# Reading a minibinder's interface with a DUF302 protein

The target, a DUF302 domain-containing protein from Azonexaceae: MVEAGDFRSTHEALVEAVEAEGLIVGAVIPFGRMLDRTAGALEAEMNPLVEAEIVQFCSAGLAWQMVVEDPGQIAFCPLSVAIYVTAAEPGRVTMVYRSTGGATPARIKAEALLFRLVERAAELARLRW

The starting design, a 79-residue minibinder: EKKLLGAGFAKKKDGVYSAYVIYSVKDKNGNDLKVVTLFSINLKKATKKELKAFEKFKEEFKKQAEKDGKEELYDKFIQ

Predicted structure:
Amino acid sequence: MVEAGDFRSTHEALVEAVEAEGLIVGAVIPFGRMLDRTAGALEAEMNPLVEAEIVQFCSAGLAWQMVVEDPGQIAFCPLSVAIYVTAAEPGRVTMVYRSTGGATPARIKAEALLFRLVERAAELARLRW
Amino acid sequence: EKKLLGAGFAKKKDGVYSAYVIYSVKDKNGNDLKVVTLFSINLKKATKKELKAFEKFKEEFKKQAEKDGKEELYDKFIQ
């Protein structure tokens, strides 16, 4: 059985990593509960996610650089990482984010930040287990 | 297309094994994602379902490491 503690520990590790970069978590979206609320209306049969959250945060410096380079890069803001667990795979916790790629200096910096955050979060979570 | 970007692991006292593996996933539908899979299991107390999930996690890592020519990371993972 996948324990909520593993999900919670991973969440805490990601928040710690975000704070260690000098950033603040701006929102945590309870995505699993949101899916559960809509399941009947959308004819969904089963929500595969036991727990799921989307953690959002901003870097003011990156946001400024993004929009100065190209106003359309606002689409990459705020940065976010999703965390989820499934009933099918107890013991597994997943973090996932959309790549910002390497097309501009700001996108490269954002990509590097996101990678550092999840790598640090994974290491912290692994050590806590 | 999927690529292995990194991995970390520890064998702890009391039979607990923990690991993470980081993948880059670019599929034909235009998704460009980074996926970090973490796994923790107490091998002394694991249920049948947990053991099955652990074998799947290891098999996924092994297959991708072989495909990417990064068997050295997989070899360390097993040790």
């Amino acid at each position: 059985m996948v324990e909520a503690g593993d999900f919670r520990s991973t969440h805490e590790a990601l928040v710690e990593a975000v704070e260690a970069e000098g950033l603040i978590v701006g929102a945590v979206i309870p995505f699993g509960r949101m899916l559960d609320r809509t399941a009947g209306a959308l004819e969904a049969e089963m929500n595969p996610l036991v727990e799921a959250e989307i953690v959002q945060f901003c870097s003011a410096g990156l946001a400024w650089q993004m929009v100065v380079e190209d106003p359309g890069q606002i689409a990459f803001c705020p940065l976010s990482v999703a965390i989820y667990v499934t009933a099918a795979e107890p013991g597994r916790v997943t973090m996932v984010y959309r790549s910002t790629g390497g097309a501009t200096p700001a996108r490269i910096k954002a990509e590097a930040l996101l990678f550092r955050l999840v790598e640090r979060a994974a290491e912290l979570a692994r050590l806590r287990w | 297309e999927k690529k292995l970007l990194g991995a970390g692991f520890a064998k702890k006292k009391d039979g607990v094994y923990s690991a993470y593996v980081i993948y880059s996933v670019k599929d034909k539908n235009g998704n460009d994602l980074k996926v970090v899979t973490l796994f923790s299991i107490n091998l002394k107390k694991a249920t049948k379902k947990e053991l099955k999930a652990f074998e799947k996690f290891k098999e996924e890592f092994k297959k991708q490491a072989e495909k990417d020519g990064k068997e050295e990371l997989y070899d360390k993972f097993i040790q």

The binder's third strand pairs with the target strand running from Val93 to Tyr97. Its other strands reach a target helix bearing Phe115, Ala122 and Arg126, along with nearby Trp129, while its own helix meets the target loop around Glu89. Every structure and binding verdict here comes from computation rather than experiment.

Each candidate makes substitutions in the current lead, initially the starting design.

## 1. V36M and L38R

Q: Binder Val36 touches target Met95 and Val118, while Leu38 rests against target Val93, Ala122 and Trp129. What do V36M and L38R do?

A: They bring a large predicted loss. Strand pairing survives and Met36 adds target Ala122, but Arg38 turns to hydrogen-bond with target Thr10 and the Ala125 backbone. A charged group may suit this nonpolar patch poorly.

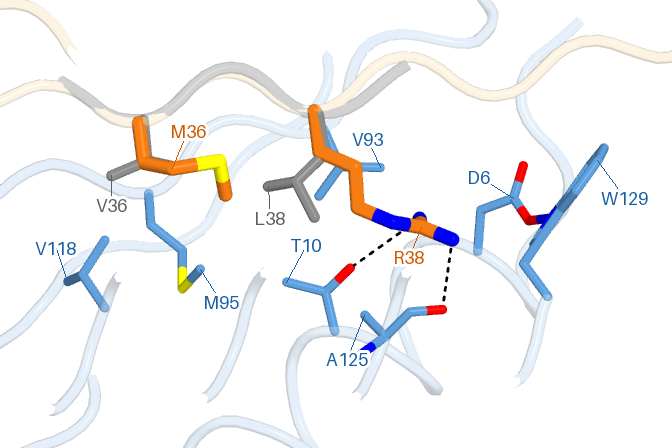
L38R and V36M near target Val93, Met95 and Ala125, with old side chains gray, new ones orange and target residues blue. The close-ups each come from a single predicted structure, whose polar contacts are dashed; only those that persist from model to model count as bonds in the text.

## 2. F39W and F57H

Q: Binder Phe39 lies against target Gly91 and Arg92, and Phe57 grazes that arginine. How do F39W and F57H fare?

A: The candidate scores below the current lead. His57 hydrogen-bonds to target Arg92, but Trp39 only skims the loop. The larger ring may fit less snugly.

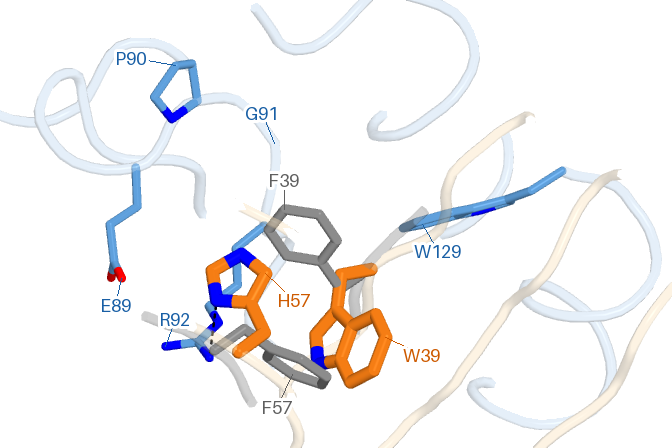
F39W and F57H beside target Gly91 and Arg92.

## 3. T47L and K56E

Q: Binder Thr47 brushes target Met1, and Lys56 forms a salt bridge with target Glu89. What follows from T47L and K56E?

A: Predicted binding is weaker. Leu47 finds no lasting partner, the bridge disappears, and binder Lys49 loses its hold on target Ala87 and Ala88. Reversing a charge near an acidic residue plausibly contributes.

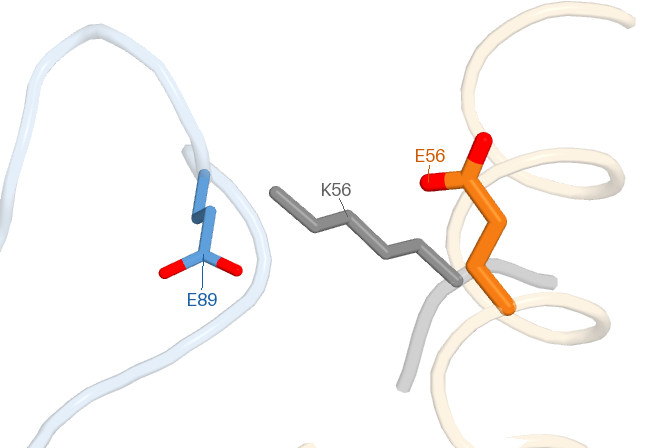
K56E with target Glu89.

## 4. I22Y and L33M

Q: Binder Ile22 meets target Phe115 and Glu119, while Leu33 meets target Val96 and Arg98. Do I22Y and L33M help?

A: The pair underperforms in silico. Tyr22 hydrogen-bonds to target Tyr97 and trades Glu119 for Val118, while Met33 drops target Arg98. Binder Leu5 also leaves target Phe115, so lost packing may outweigh the new bond.

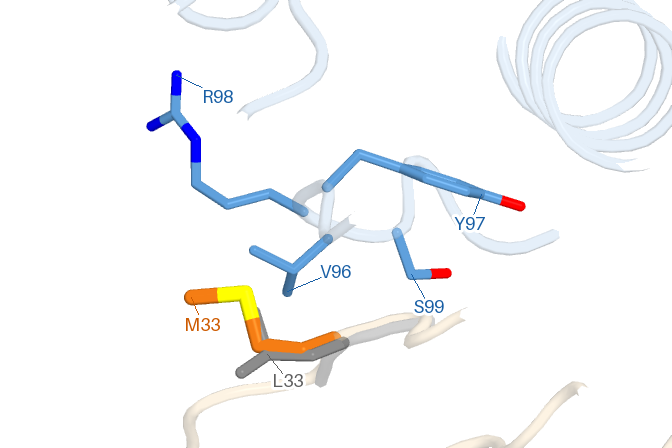
L33M alongside target Val96 and Arg98.

## 5. S18F and S40P

Q: Binder Ser18 hydrogen-bonds to the backbone of target Arg126, Ser40 pairs with target Gly91, and both touch target Trp129. What happens with S18F and S40P?

A: A predicted gain makes this the current lead. Phe18 covers target Ala125, Arg126 and Trp129, Pro40 contacts target Asp6 and Trp129, and binder Val16 joins them at the tryptophan. Added nonpolar contact probably repays the hydrogen bonds both serines give up, though neither substitution can be credited alone.

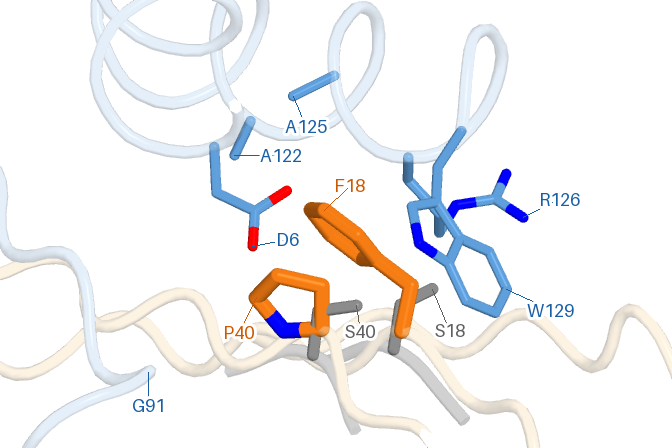
S18F and S40P near target Asp6, Arg126 and Trp129.

## 6. A10F and I41V

Q: Binder Ala10 sits against target Arg126 and Trp129, and Ile41 just reaches Trp129. Where do A10F and I41V leave the design?

A: It scores far below the current lead. Phe10 keeps only target Arg126, Val41 has no steady partner, and binder Lys12 and Val16 lose target Trp129. The added ring may crowd this corner.

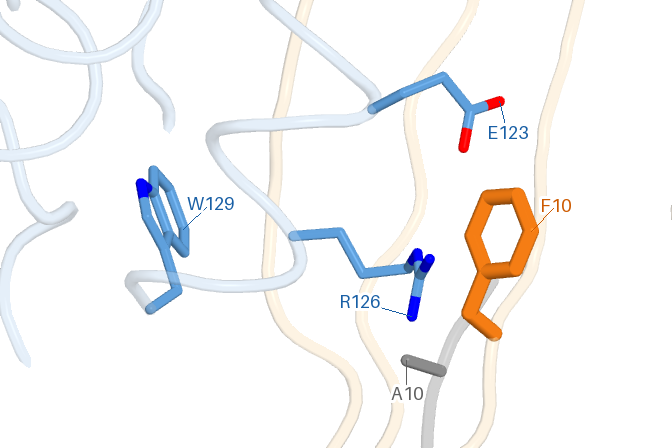
A10F next to target Arg126 and Trp129.

## 7. L33P and E50N

Q: Binder Leu33 contacts target Val96 and Arg98, and Glu50 leans on target Pro90. How do L33P and E50N compare?

A: Together they are predicted to be harmful. Asn50 hydrogen-bonds to the backbone of target Gly91, but Pro33 makes only faint contact, and its neighbors lose hydrogen bonds to target Ser99. Proline probably distorts the paired strand.

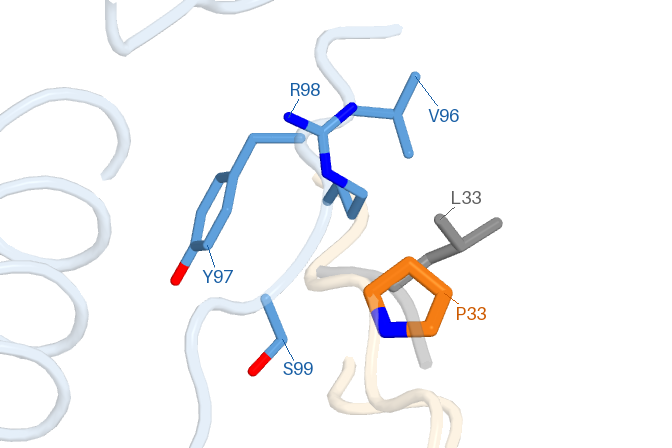
L33P facing target Val96 through Ser99.

## 8. A10G and K49E

Q: Binder Ala10 touches target Arg126 and Trp129; Lys49 hydrogen-bonds to the backbone of target Ala87 and lies along Ala88 and Pro90. What about A10G and K49E?

A: The result is a predicted loss. Gly10 hardly reaches target Arg126, and Glu49 merely grazes target Pro90. Removing both a methyl group and a hydrogen-bond donor likely loosens the fit.

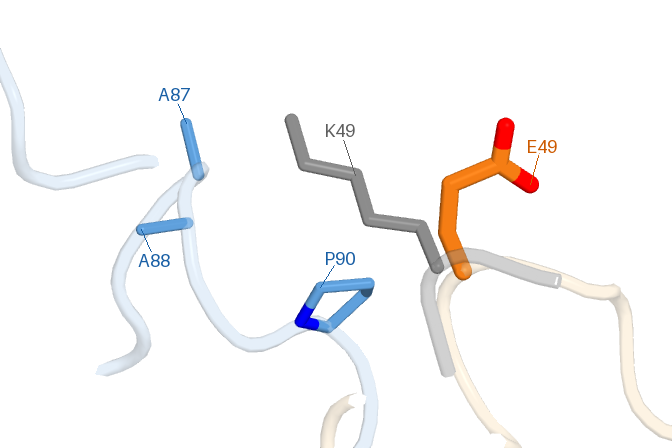
K49E by target Ala87, Ala88 and Pro90.

## 9. L33F and I41F

Q: Binder Leu33 rests on target Val96 and Arg98, while Ile41 skims target Trp129. What do L33F and I41F bring?

A: Predicted binding is much weaker. Both rings keep their predecessors' partners, although binder Leu5 loses target Phe115 and Asp32 loses a hydrogen bond to target Ser99. These contacts do not explain so large a drop.

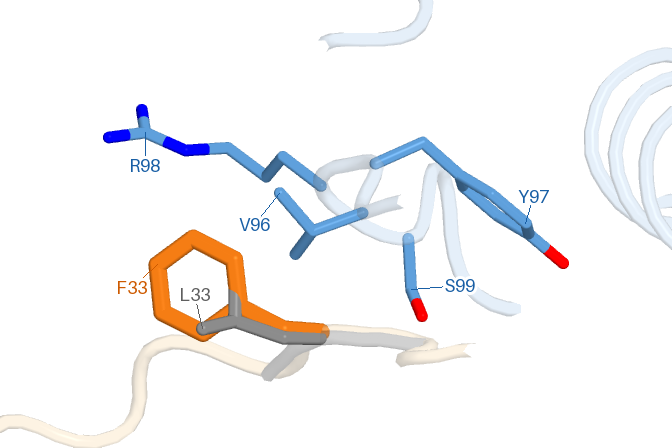
L33F with target Val96 and Arg98.

## 10. Y17V and F39K

Q: Binder Tyr17 lightly touches target Trp129, and Phe39 covers target Gly91 and Arg92. How does the design take Y17V and F39K?

A: It underperforms badly in silico. The binder cannot be placed reliably, so its new contacts are unknown. Lysine near target Arg92 might be repelled, or losing the aromatic rings might unsettle the binder's fold.

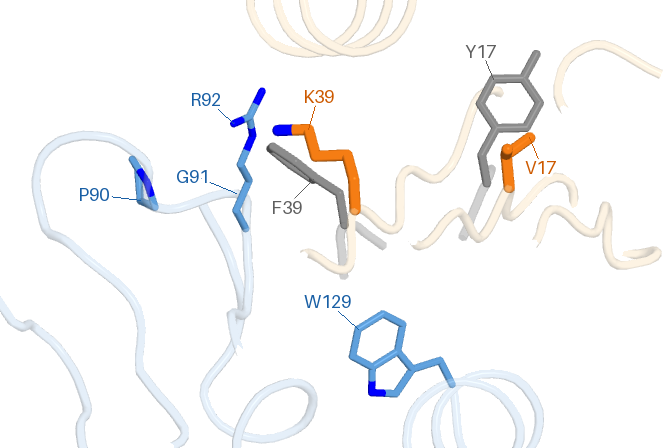
F39K and Y17V with target Gly91, Arg92 and Trp129.

## 11. F9W and I22N

Q: The backbone of binder Phe9 hydrogen-bonds to target Arg126, and Ile22 contacts target Phe115 and Glu119. What comes of F9W and I22N?

A: The predicted loss is large. Trp9 has no stable contact, and Asn22 hydrogen-bonds to target Glu119 but abandons Phe115. Binder Leu5 and Tyr20 also lose contacts, suggesting a looser grip along the target helix.

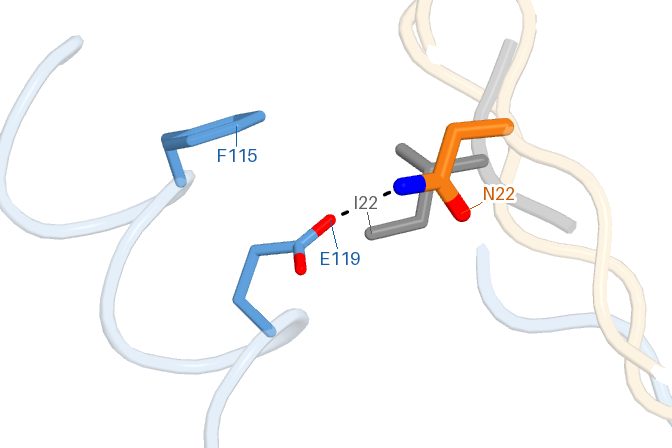
I22N beside target Phe115 and Glu119.

## 12. L38Y and E60Q

Q: Binder Leu38 nestles against target Val93 and Ala122; Glu60 forms a salt bridge with target Arg92 but lies near the like-charged Glu89. Do L38Y and E60Q pay off?

A: The candidate scores far below the current lead. Tyr38 hydrogen-bonds to target Thr10 and exchanges Ala122 for Ala125, as arginine did, while Gln60 reduces the bridge to a hydrogen bond. Binder Thr37 gains hydrogen bonds, but these apparently cannot compensate.

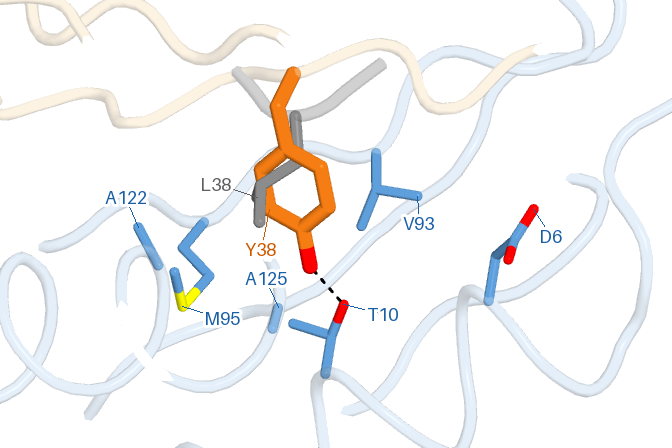
L38Y among target Thr10, Val93, Ala122 and Ala125.

## 13. Y17I and F57Q

Q: Binder Tyr17 and Phe57 make only glancing contact, with target Trp129 and Arg92 respectively. Do Y17I and F57Q matter?

A: They are predicted to be very harmful. Ile17 loses its contact, Gln57 remains marginal, and binder Val16 and Tyr20 slip from target Trp129 and Arg126. The original rings may support the binder's own structure.

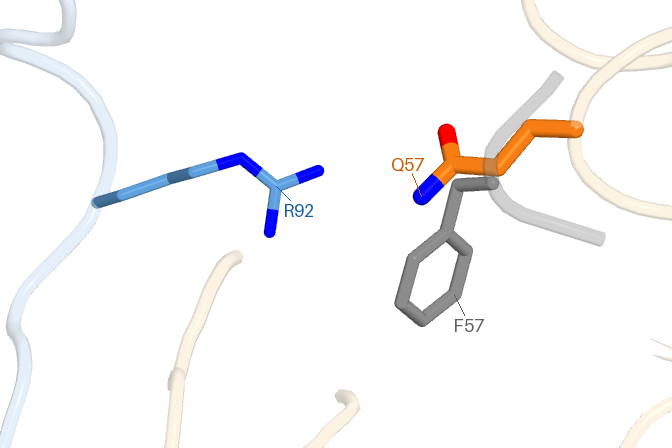
F57Q near target Arg92, with the old binder laid onto the new pose.

## 14. V36S and L38W

Q: Binder Val36 and Leu38 pair with the target strand and touch target Met95, Val118, Val93 and Ala122. What is the effect of V36S and L38W?

A: Predicted binding is far weaker, and no dependable arrangement of the complex emerges. Serine may leave a nonpolar space unfilled, while tryptophan may overfill the neighboring one.

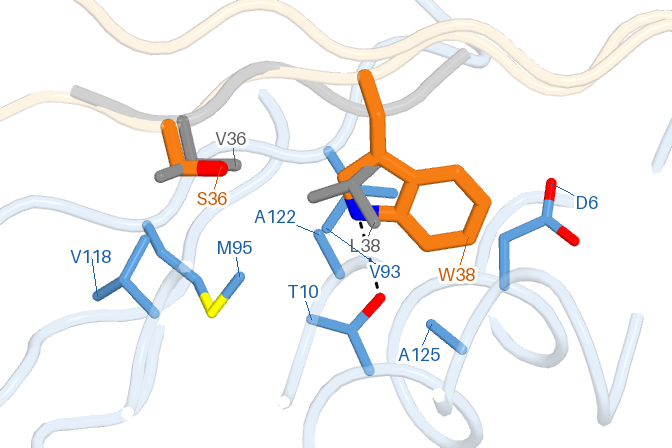
L38W and V36S with target Val93, Met95, Val118 and Ala122.

## 15. F18L and L33F

Q: Binder Phe18 spans target Ala125, Arg126 and Trp129, and Leu33 touches target Val96 and Arg98. How do F18L and L33F perform?

A: They produce a large predicted loss. Phe33 retains both partners, whereas Leu18 keeps only target Arg126, which binder Tyr20 lets go. Leucine probably covers too little of this surface.

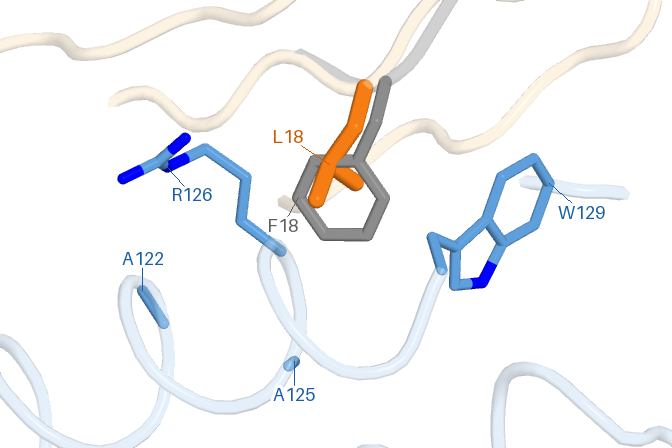
F18L near target Ala125, Arg126 and Trp129.

## 16. D32E and L33F

Q: Binder Asp32 hydrogen-bonds to target Ser99 through backbone and side chain, while Leu33 lies on target Val96 and Arg98. What results from D32E and L33F?

A: The candidate outperforms the current lead in silico and replaces it. Glu32 keeps backbone pairing and packing with target Ser99 but sheds the other hydrogen bonds, and Phe33 keeps leucine's partners. The contacts do not explain the gain. Since L33F also appears in candidates 9 and 15, its effect may depend on the accompanying substitution, or those partners may have caused the losses.

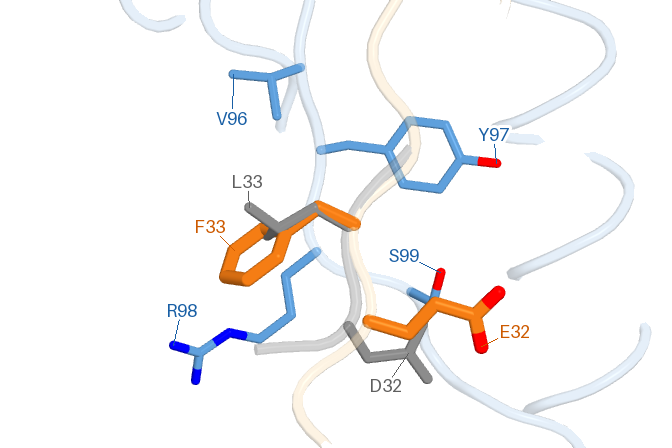
D32E and L33F along target Val96 through Ser99.

## 17. K11A and F57M

Q: Binder Lys11 brushes target Trp129, and Phe57 brushes target Arg92. What changes with K11A and F57M?

A: The design scores far below the current lead. Neither new residue holds a contact, binder Phe9 loses its bond to target Arg126, and Ala10 and Val16 lose target Trp129. Indirect disturbance of the binder's shape is a possible cause.

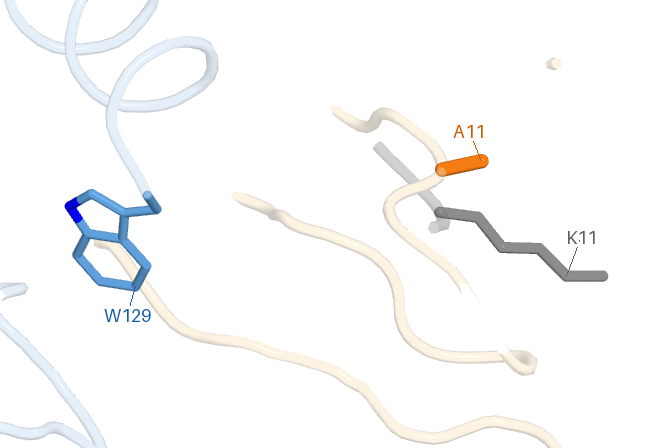
K11A with target Trp129.

## What this target wants

Candidate 16 is the best overall, carrying S18F, S40P, D32E and L33F. It scores far above the starting design, with a confidently predicted interface.

The final sequence: EKKLLGAGFAKKKDGVYFAYVIYSVKDKNGNEFKVVTLFPINLKKATKKELKAFEKFKEEFKKQAEKDGKEELYDKFIQ

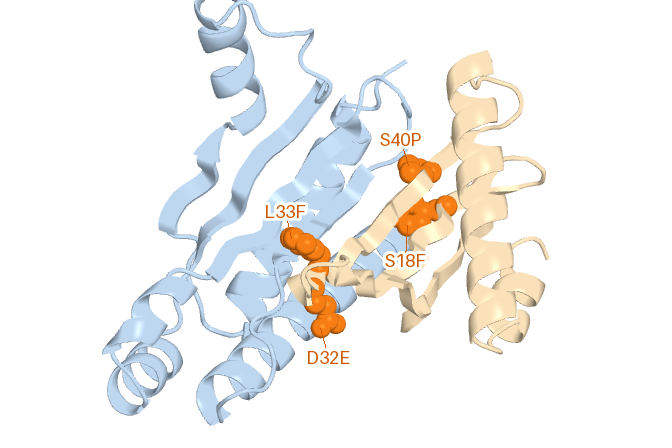
The final complex, with the target pale blue, the binder pale orange and side chains that differ from the start as orange spheres.

The predictions favor a binder strand that pairs through positions 32, 34, 36 and 38 with target Ser99, Tyr97, Met95 and Val93. Modest aliphatic side chains suit binder positions 36 and 38, while Glu32 with Phe33 is the preferred combination at the strand's start.

Around target Arg126 and Trp129, they favor nonpolar coverage from binder Phe18, Pro40, Val16 and a small Ala10. Binder Leu5, Ile22 and Tyr20 continue that coverage along the target helix, and Phe39 lies against the target loop. The best design also retains salt bridges from binder Lys34 to target Glu111 and from binder Glu60 to target Arg92.

Substitutions come in pairs, so individual blame is uncertain. Still, the predictions discourage bulky or charged residues at binder position 38, proline at 33, acidic replacements at 49 and 56, and trading nonpolar packing for hydrogen bonds. They also favor keeping binder Tyr17 and Phe57, however little these touch the target.